# Designing a minibinder against Kocuria HicA

The HicA toxin, from a Kocuria toxin-antitoxin system, presents a surface where arginines and lysines mingle with nonpolar side chains and exposed backbone. A binder has to cover the greasy parts while giving any polar group it buries a partner in place of water.

Target sequence: MARLPKEIAKAAKIAEAAGWRVDIRQGKALFFPADKTQGPVTVHFTESDWRAHRNFIAHLRRAGLKI

Starting minibinder, 94 residues: MKMSEKEKKKLLKAYKKKEIKIIKKIVKKSGKKAEKLYKEILKAFKNEDYDEVNEIRMDLVDYAKGGNKEAYELAMELNELNYEMLEEIAKAEQ

Predicted starting complex, target first:
Amino acid sequence: MARLPKEIAKAAKIAEAAGWRVDIRQGKALFFPADKTQGPVTVHFTESDWRAHRNFIAHLRRAGLKI
Amino acid sequence: MKMSEKEKKKLLKAYKKKEIKIIKKIVKKSGKKAEKLYKEILKAFKNEDYDEVNEIRMDLVDYAKGGNKEAYELAMELNELNYEMLEEIAKAEQ
């Protein structure tokens, strides 16, 4: 059973406050930008490399999240 | 209520085919950079490197958004397809 990393949970709260929709699933999180000209951001967090967390933050920023 | 793993794989394969069709149209309406990104995203899909797929998809969309009207509209079409795909996955995993 994959636990939700604290960094992803924090990003989800920031995103929801900024009008994004976030779906947390087992082993992944789906981020839907408020800006519809931006594509969605997906992060996998099961047994995953911690580098995935750093790339995911950069992807969120590219999609317009102030984080 | 959950979709089986077999059904989910079939759904993802169908969306991948649709996504690739849109990307091919972007390549036809855009320059050499889009062609390079297309080849890279195919390789990333084959390697099942979905973080890389996401990064390249963002690069393709950003490039096409800065192009002519047709390329921009294709970029929006690609975004809408990915929103639809993720909605279907989220519904299937509830």

All structures and outcomes here are computed, and none has been checked by experiment. Mutations are always in the binder, and target residues are introduced as HicA's.

## Round 1: p.Met58Glu, p.Tyr83Val, p.Ala90Tyr

Met58 lies against HicA His59, Arg62 and Ala63. Tyr83 covers HicA Phe32, Gly39 and Pro40, and Ala90's backbone hydrogen-bonds to HicA Arg25. If these mutations go ahead, the starting design is predicted to remain the better binder.

The variant has no reliable pose. Valine may be too small to replace the ring, although its effect is not isolated.

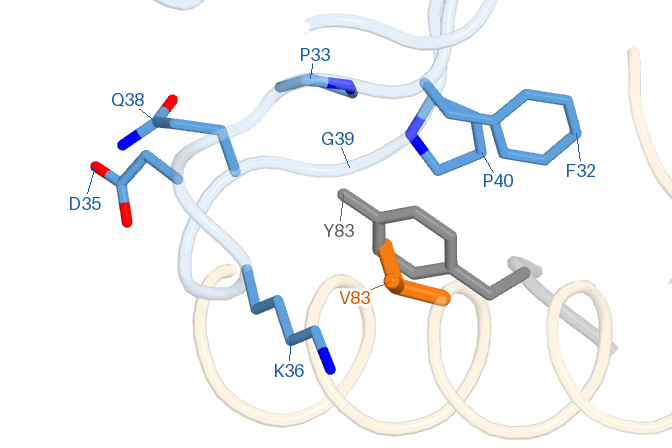
Binder p.Tyr83Val near HicA Phe32 and Pro40, with the old side chain gray, the new one orange and target residues blue. Throughout, dashed lines are the polar contacts of just the one model drawn; the text follows the consensus of the predictions, so the two can differ.

## Round 2: p.Asn54Glu, p.Tyr72Arg, p.Asn79Arg

Asn54 has no steady partner, Tyr72 grazes HicA Thr37, and Asn79 hydrogen-bonds to that threonine's backbone. Introduced together, the mutations are neutral for predicted binding and are not kept.

Glu54 reaches HicA Val41 and the Thr42 backbone. Arg79 preserves the backbone bond while lying along HicA Thr37 to Gly39, which may explain the tolerance.

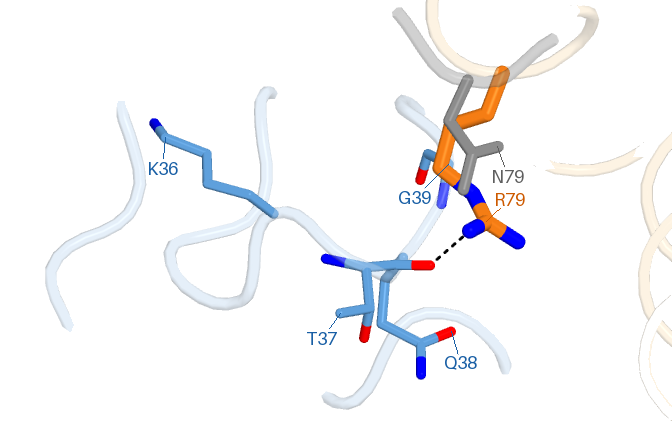
Binder p.Asn79Arg beside HicA Lys36 to Gly39.

## Round 3: p.Glu55Arg, p.Asn79Glu, p.Ala90Lys

Glu55 rests on HicA His59, while Asn79 and Ala90 bond to HicA Thr37 and Arg25. Were the binder to take these on, the expected result would be weaker binding.

No dependable complex emerges. Plausibly, the new positive charges repel HicA's arginines, and glutamate cannot donate a hydrogen bond to the loop.

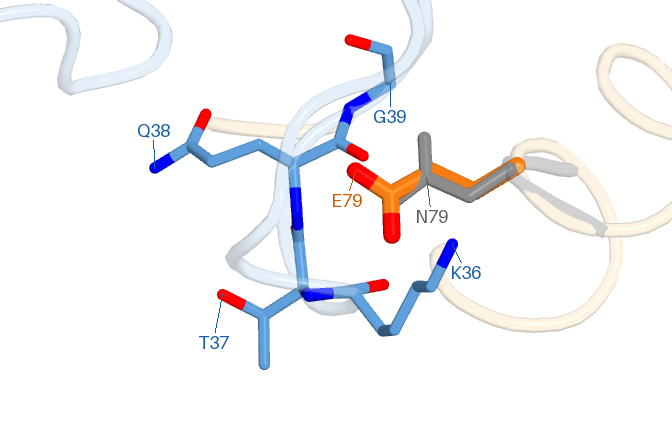
Binder p.Asn79Glu, laid onto the earlier design's pose, near HicA Thr37 and Gly39.

## Round 4: p.Glu55Asp, p.Asp59Asn, p.Asp62Glu

On helix 3, Glu55 touches HicA His59 and both aspartates form salt bridges with HicA Arg62. If this set goes ahead, the best design so far is matched in predicted binding, so it stays.

Asp55 hydrogen-bonds to the histidine, Asn59 hydrogen-bonds to the arginine, and Glu62 keeps its salt bridge. Retaining the same partners probably accounts for the tie.

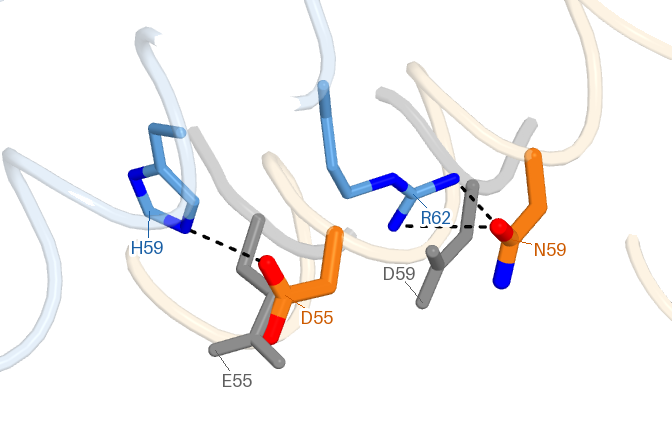
Binder p.Glu55Asp and p.Asp59Asn with HicA His59 and Arg62.

## Round 5: p.Asp62Trp, p.Asn82Tyr, p.Glu87Trp

Asp62 and Glu87 pair with HicA Arg62 and Arg21, and Asn82 sits on HicA Pro40. In this binder, the three aromatics are a predicted setback.

Their placement is uncertain, but giving up salt bridges on both helices is a likely cost.

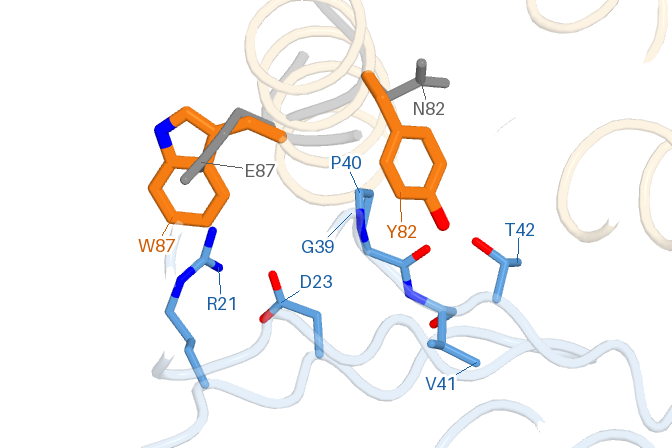
Binder p.Glu87Trp and p.Asn82Tyr, overlaid on the earlier pose, near HicA Arg21 and Pro40.

## Round 6: p.Met58Glu, p.Tyr83Asn, p.Ala90Tyr

Met58 leans on HicA's helix, Tyr83 covers HicA Phe32 and Pro40, and Ala90 meets HicA Arg25. Were these adopted, modelled binding would fall.

Contacts cannot be assigned. Asparagine at 83 does not rescue the round 1 combination, so the lost ring, the shared mutations or both could be responsible.

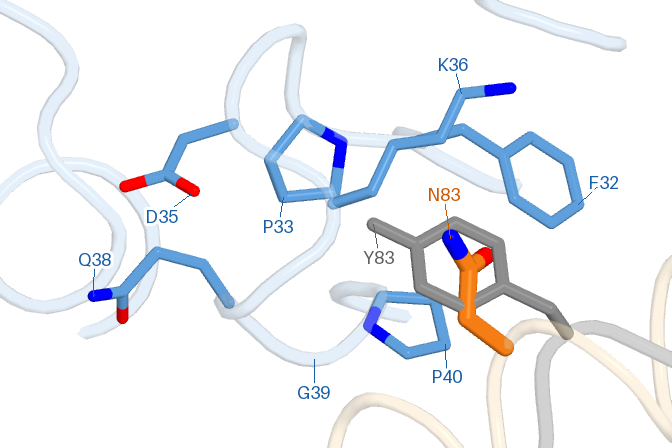
Binder p.Tyr83Asn near HicA Phe32, Gln38 and Pro40.

## Round 7: p.Ala64Val, p.Glu88Lys, p.Glu93Gln

Ala64 and Glu88 make no lasting target contact, whereas Glu93 pairs with HicA Lys28. Together, the mutations set predicted binding back.

There is no trustworthy pose to inspect. Removing a salt bridge and making the binder more positive may weaken its attraction to this basic surface.

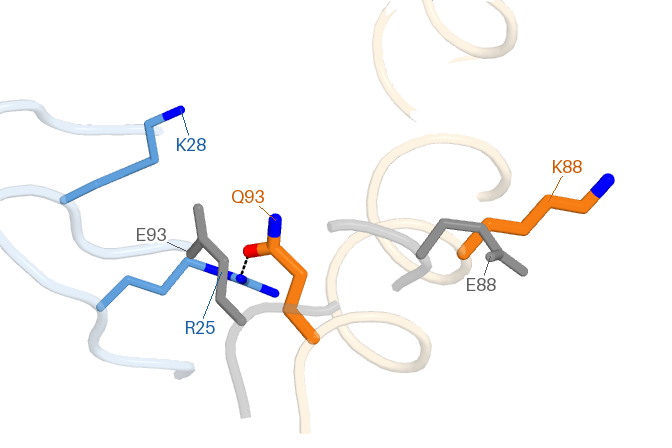
Binder p.Glu93Gln and p.Glu88Lys with HicA Arg25 and Lys28.

## Round 8: p.Asp62Ser, p.Asn79His, p.Gln94Glu

Asp62 pairs with HicA Arg62, Asn79 bonds to HicA Thr37, and the terminal Gln94 brushes HicA Arg25. Taking these on would bring a computed loss of binding.

The binder's position is unresolved. Perhaps an acid at the chain end cannot make up for one removed from a salt bridge.

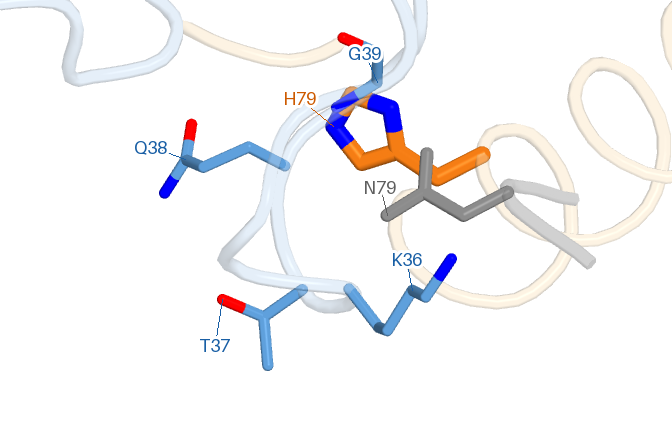
Binder p.Asn79His beside HicA Lys36 to Gly39.

## Round 9: p.Tyr50Val, p.Met58Val, p.Asn79Asp

Tyr50 just reaches HicA His44, Met58 lies on HicA's helix, and Asn79 holds the HicA Thr37 backbone. If these go ahead, the starting design is still expected to bind better.

No convincing pose results. Valines are short and poor helix formers, and aspartate lacks asparagine's donor group; either could contribute.

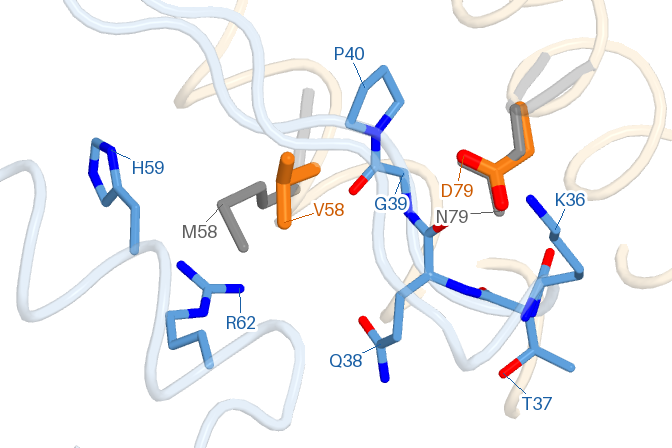
Binder p.Met58Val and p.Asn79Asp, overlaid on the earlier pose, near HicA Thr37, His59 and Arg62.

## Round 10: p.Lys8Tyr, p.Met58Gln, p.Tyr83Trp

Lys8, on helix 1, sits close to the like-charged HicA Lys28. Met58 contacts HicA His59, Arg62 and Ala63, while Tyr83 covers HicA Phe32, Gly39 and Pro40 and bonds to its Gln38 backbone. Introduced into this binder, the set is a large predicted improvement and becomes the best design so far.

Tyr8 now rests against HicA Lys28 and hydrogen-bonds to HicA His44. Trp83 retains the backbone bond and spreads over HicA Phe32, Pro33, Lys36 and Pro40, while Gln58 stays against HicA Arg62. Along helix 4, Glu87, Ile89 and Glu93 gain packing with HicA Phe32, Leu30 and Arg25, respectively. Relieved repulsion and a broader ring are plausible causes, but their shares cannot be separated.

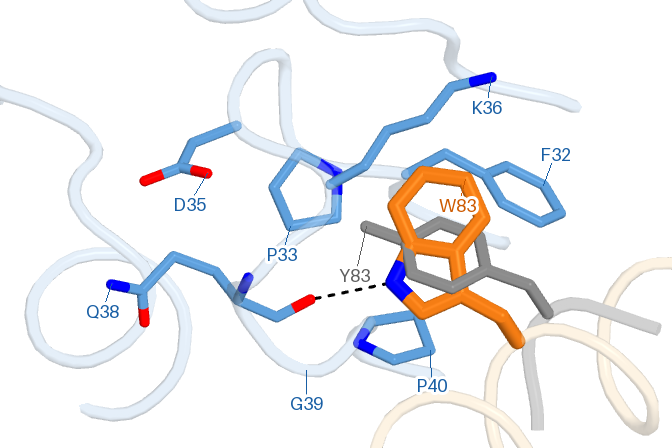
Binder p.Tyr83Trp with HicA Phe32, Pro33, Lys36 and Pro40.

## Round 11: p.Tyr8Phe, p.Trp83Tyr, p.Ala90Tyr

Tyr8 bonds to HicA His44, Trp83 covers the HicA Phe32 patch, and Ala90 meets HicA Arg25. Were the binder to take these on, predicted binding would drop sharply.

The complex is no longer well defined. Phenylalanine lacks the bonding hydroxyl, and tyrosine offers less surface than tryptophan. Since the starting design docks with Tyr83, crowding at 90 is also a suspect.

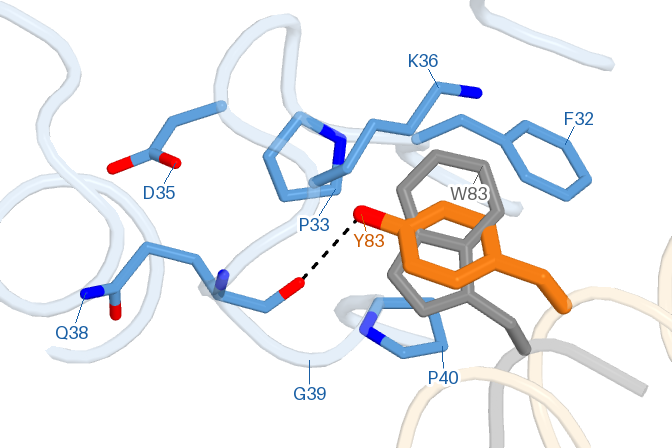
Binder p.Trp83Tyr near HicA Phe32, Pro33 and Pro40.

## Round 12: p.Asp62Glu, p.Asn79Ile, p.Ile89Tyr

Asp62 pairs with HicA Arg62, Asn79 bonds to HicA Thr37, and Ile89 touches HicA Leu30. If these go ahead, the round 10 design remains the better predicted binder.

Glu62 keeps the salt bridge, but Ile79 lies on the loop without a hydrogen bond. Tyr89 spans HicA Arg25, Lys28 and Leu30. Despite gains elsewhere, Tyr8 loses its hydrogen bond, Glu93 its salt bridge, and Leu86 its contact with HicA Leu30, suggesting that the new ring displaces its neighbors.

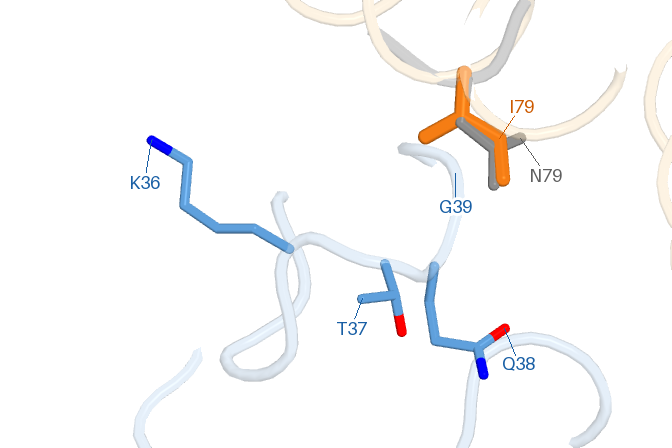
Binder p.Asn79Ile beside HicA Thr37, Gln38 and Gly39.

## Round 13: p.Lys65Tyr, p.Glu87Asp, p.Ile89Val

Lys65 skims HicA Thr37 and Gln38, Glu87 engages HicA Arg21 and Phe32, and Ile89 touches HicA Leu30. In this binder, the trio is a setback for modelled binding.

Tyr65 takes over the HicA Thr37 backbone bond, and Asn79 shifts to the backbone of HicA Lys36 and Gly39. Val89 keeps its contact and Asp87 its salt bridge, but Asp87 misses the phenylalanine and Tyr8 loses its hydrogen bond. Those losses may outweigh the gains.

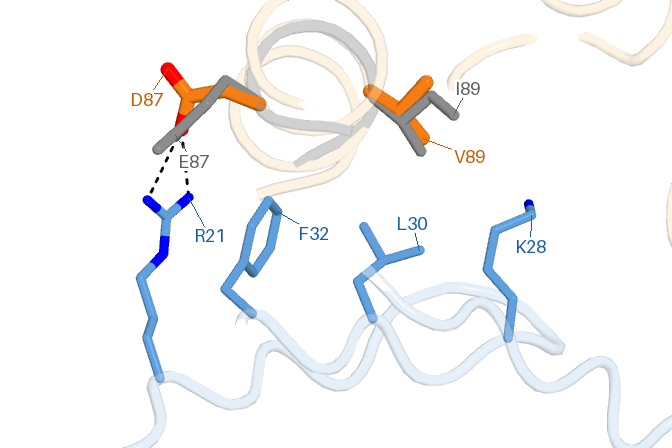
Binder p.Glu87Asp and p.Ile89Val with HicA Arg21, Leu30 and Phe32.

## Round 14: p.Asn54Leu, p.Asp62Ala, p.Asn82Asp

Asn54 lightly touches HicA His59, Asp62 pairs with HicA Arg62, and Asn82 rests on HicA Pro40. Were these adopted, the result would be a large predicted loss of binding.

No pose is reliable. Alanine cannot form the salt bridge, and burying a charge against proline is probably costly.

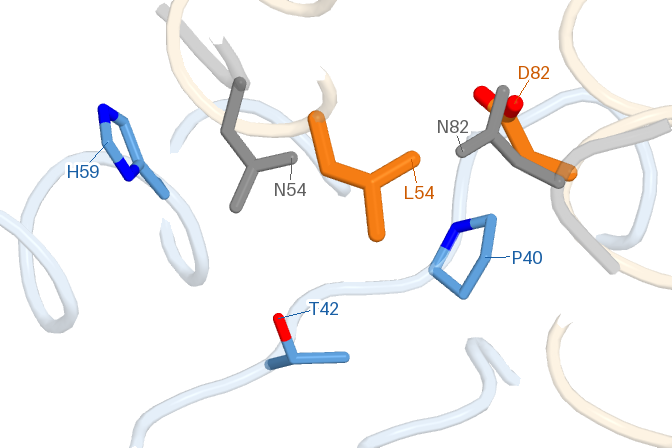
Binder p.Asn54Leu and p.Asn82Asp near HicA Pro40, Thr42 and His59.

## Round 15: p.Asn54Trp, p.Asp62Pro, p.Ala90Lys

Asn54 grazes HicA His59, while Asp62 and Ala90 engage HicA Arg62 and Arg25. If these go ahead, the best design so far is expected to bind far better than the variant.

The docking is uncertain. Proline removes the acid and probably distorts helix 3, while lysine puts positive charge near an arginine.

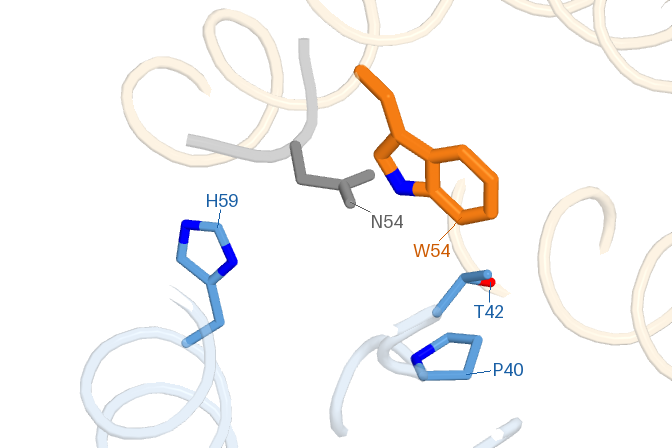
Binder p.Asn54Trp, overlaid on the earlier pose, near HicA Pro40, Thr42 and His59.

## Round 16: p.Ile26Leu, p.Val53Ile, p.Asn82Gln

Ile26 and Val53 have no steady target partners, and Asn82 sits on HicA Pro40. Introduced into this binder, the mutations improve predicted binding and are kept.

Gln82 stays on the proline, and Leu26 and Ile53 still lack steady target contact. Nearby, Tyr50 settles against HicA His44 and Asp51 hydrogen-bonds to HicA Asn55. Internal repacking may seat helix 3 better, though the mutated residues' own contacts do not explain the gain.

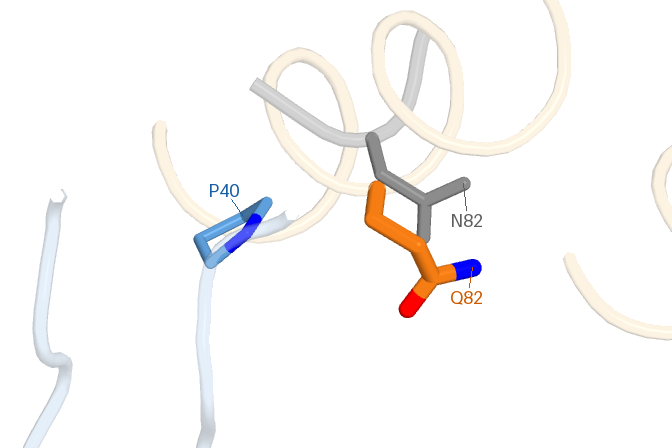
Binder p.Asn82Gln beside HicA Pro40.

## The resulting design

The overall best is the round 16 design, predicted to bind far better than the start, with a confidently modelled interface. It carries p.Lys8Tyr, p.Ile26Leu, p.Val53Ile, p.Met58Gln, p.Asn82Gln and p.Tyr83Trp.

Final sequence: MKMSEKEYKKLLKAYKKKEIKIIKKLVKKSGKKAEKLYKEILKAFKNEDYDEINEIRQDLVDYAKGGNKEAYELAMELNELQWEMLEEIAKAEQ

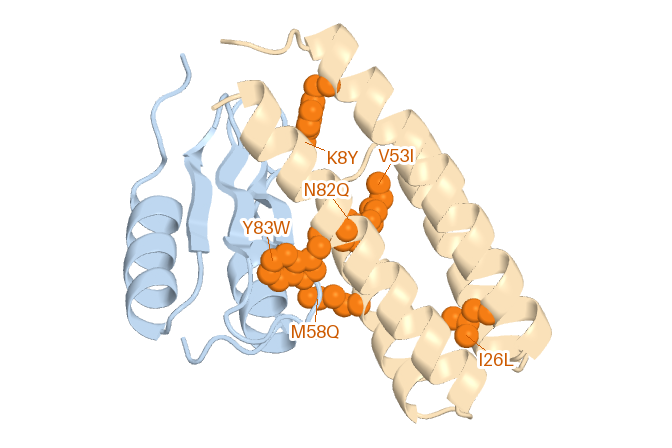
The whole final complex, with HicA pale blue, the binder pale orange and side chains that differ from the start as orange spheres.

## What HicA wants from a binder

Because mutations come in groups, preferences at single positions are inferences. The predictions favor a nonpolar center on helix 4, with Trp83, Leu86 and Ile89 covering HicA Leu30, Phe32 and Pro40. Around it they favor acids: Asp59 and Asp62 for HicA Arg62, Glu87 for HicA Arg21, and Glu93 for HicA Lys28, with some room for conservative swaps at 59 and 62. Neutral polar residues complete the interface, with Tyr8 at HicA His44, Gln58 along HicA's helix, Gln82 on HicA Pro40, and a hydrogen-bond donor at 79 for the loop backbone.

The predictions disfavor combinations that shrink residue 83, remove the acid at 62, place acids at 58, 79 or 82, or put tyrosine or lysine at 90.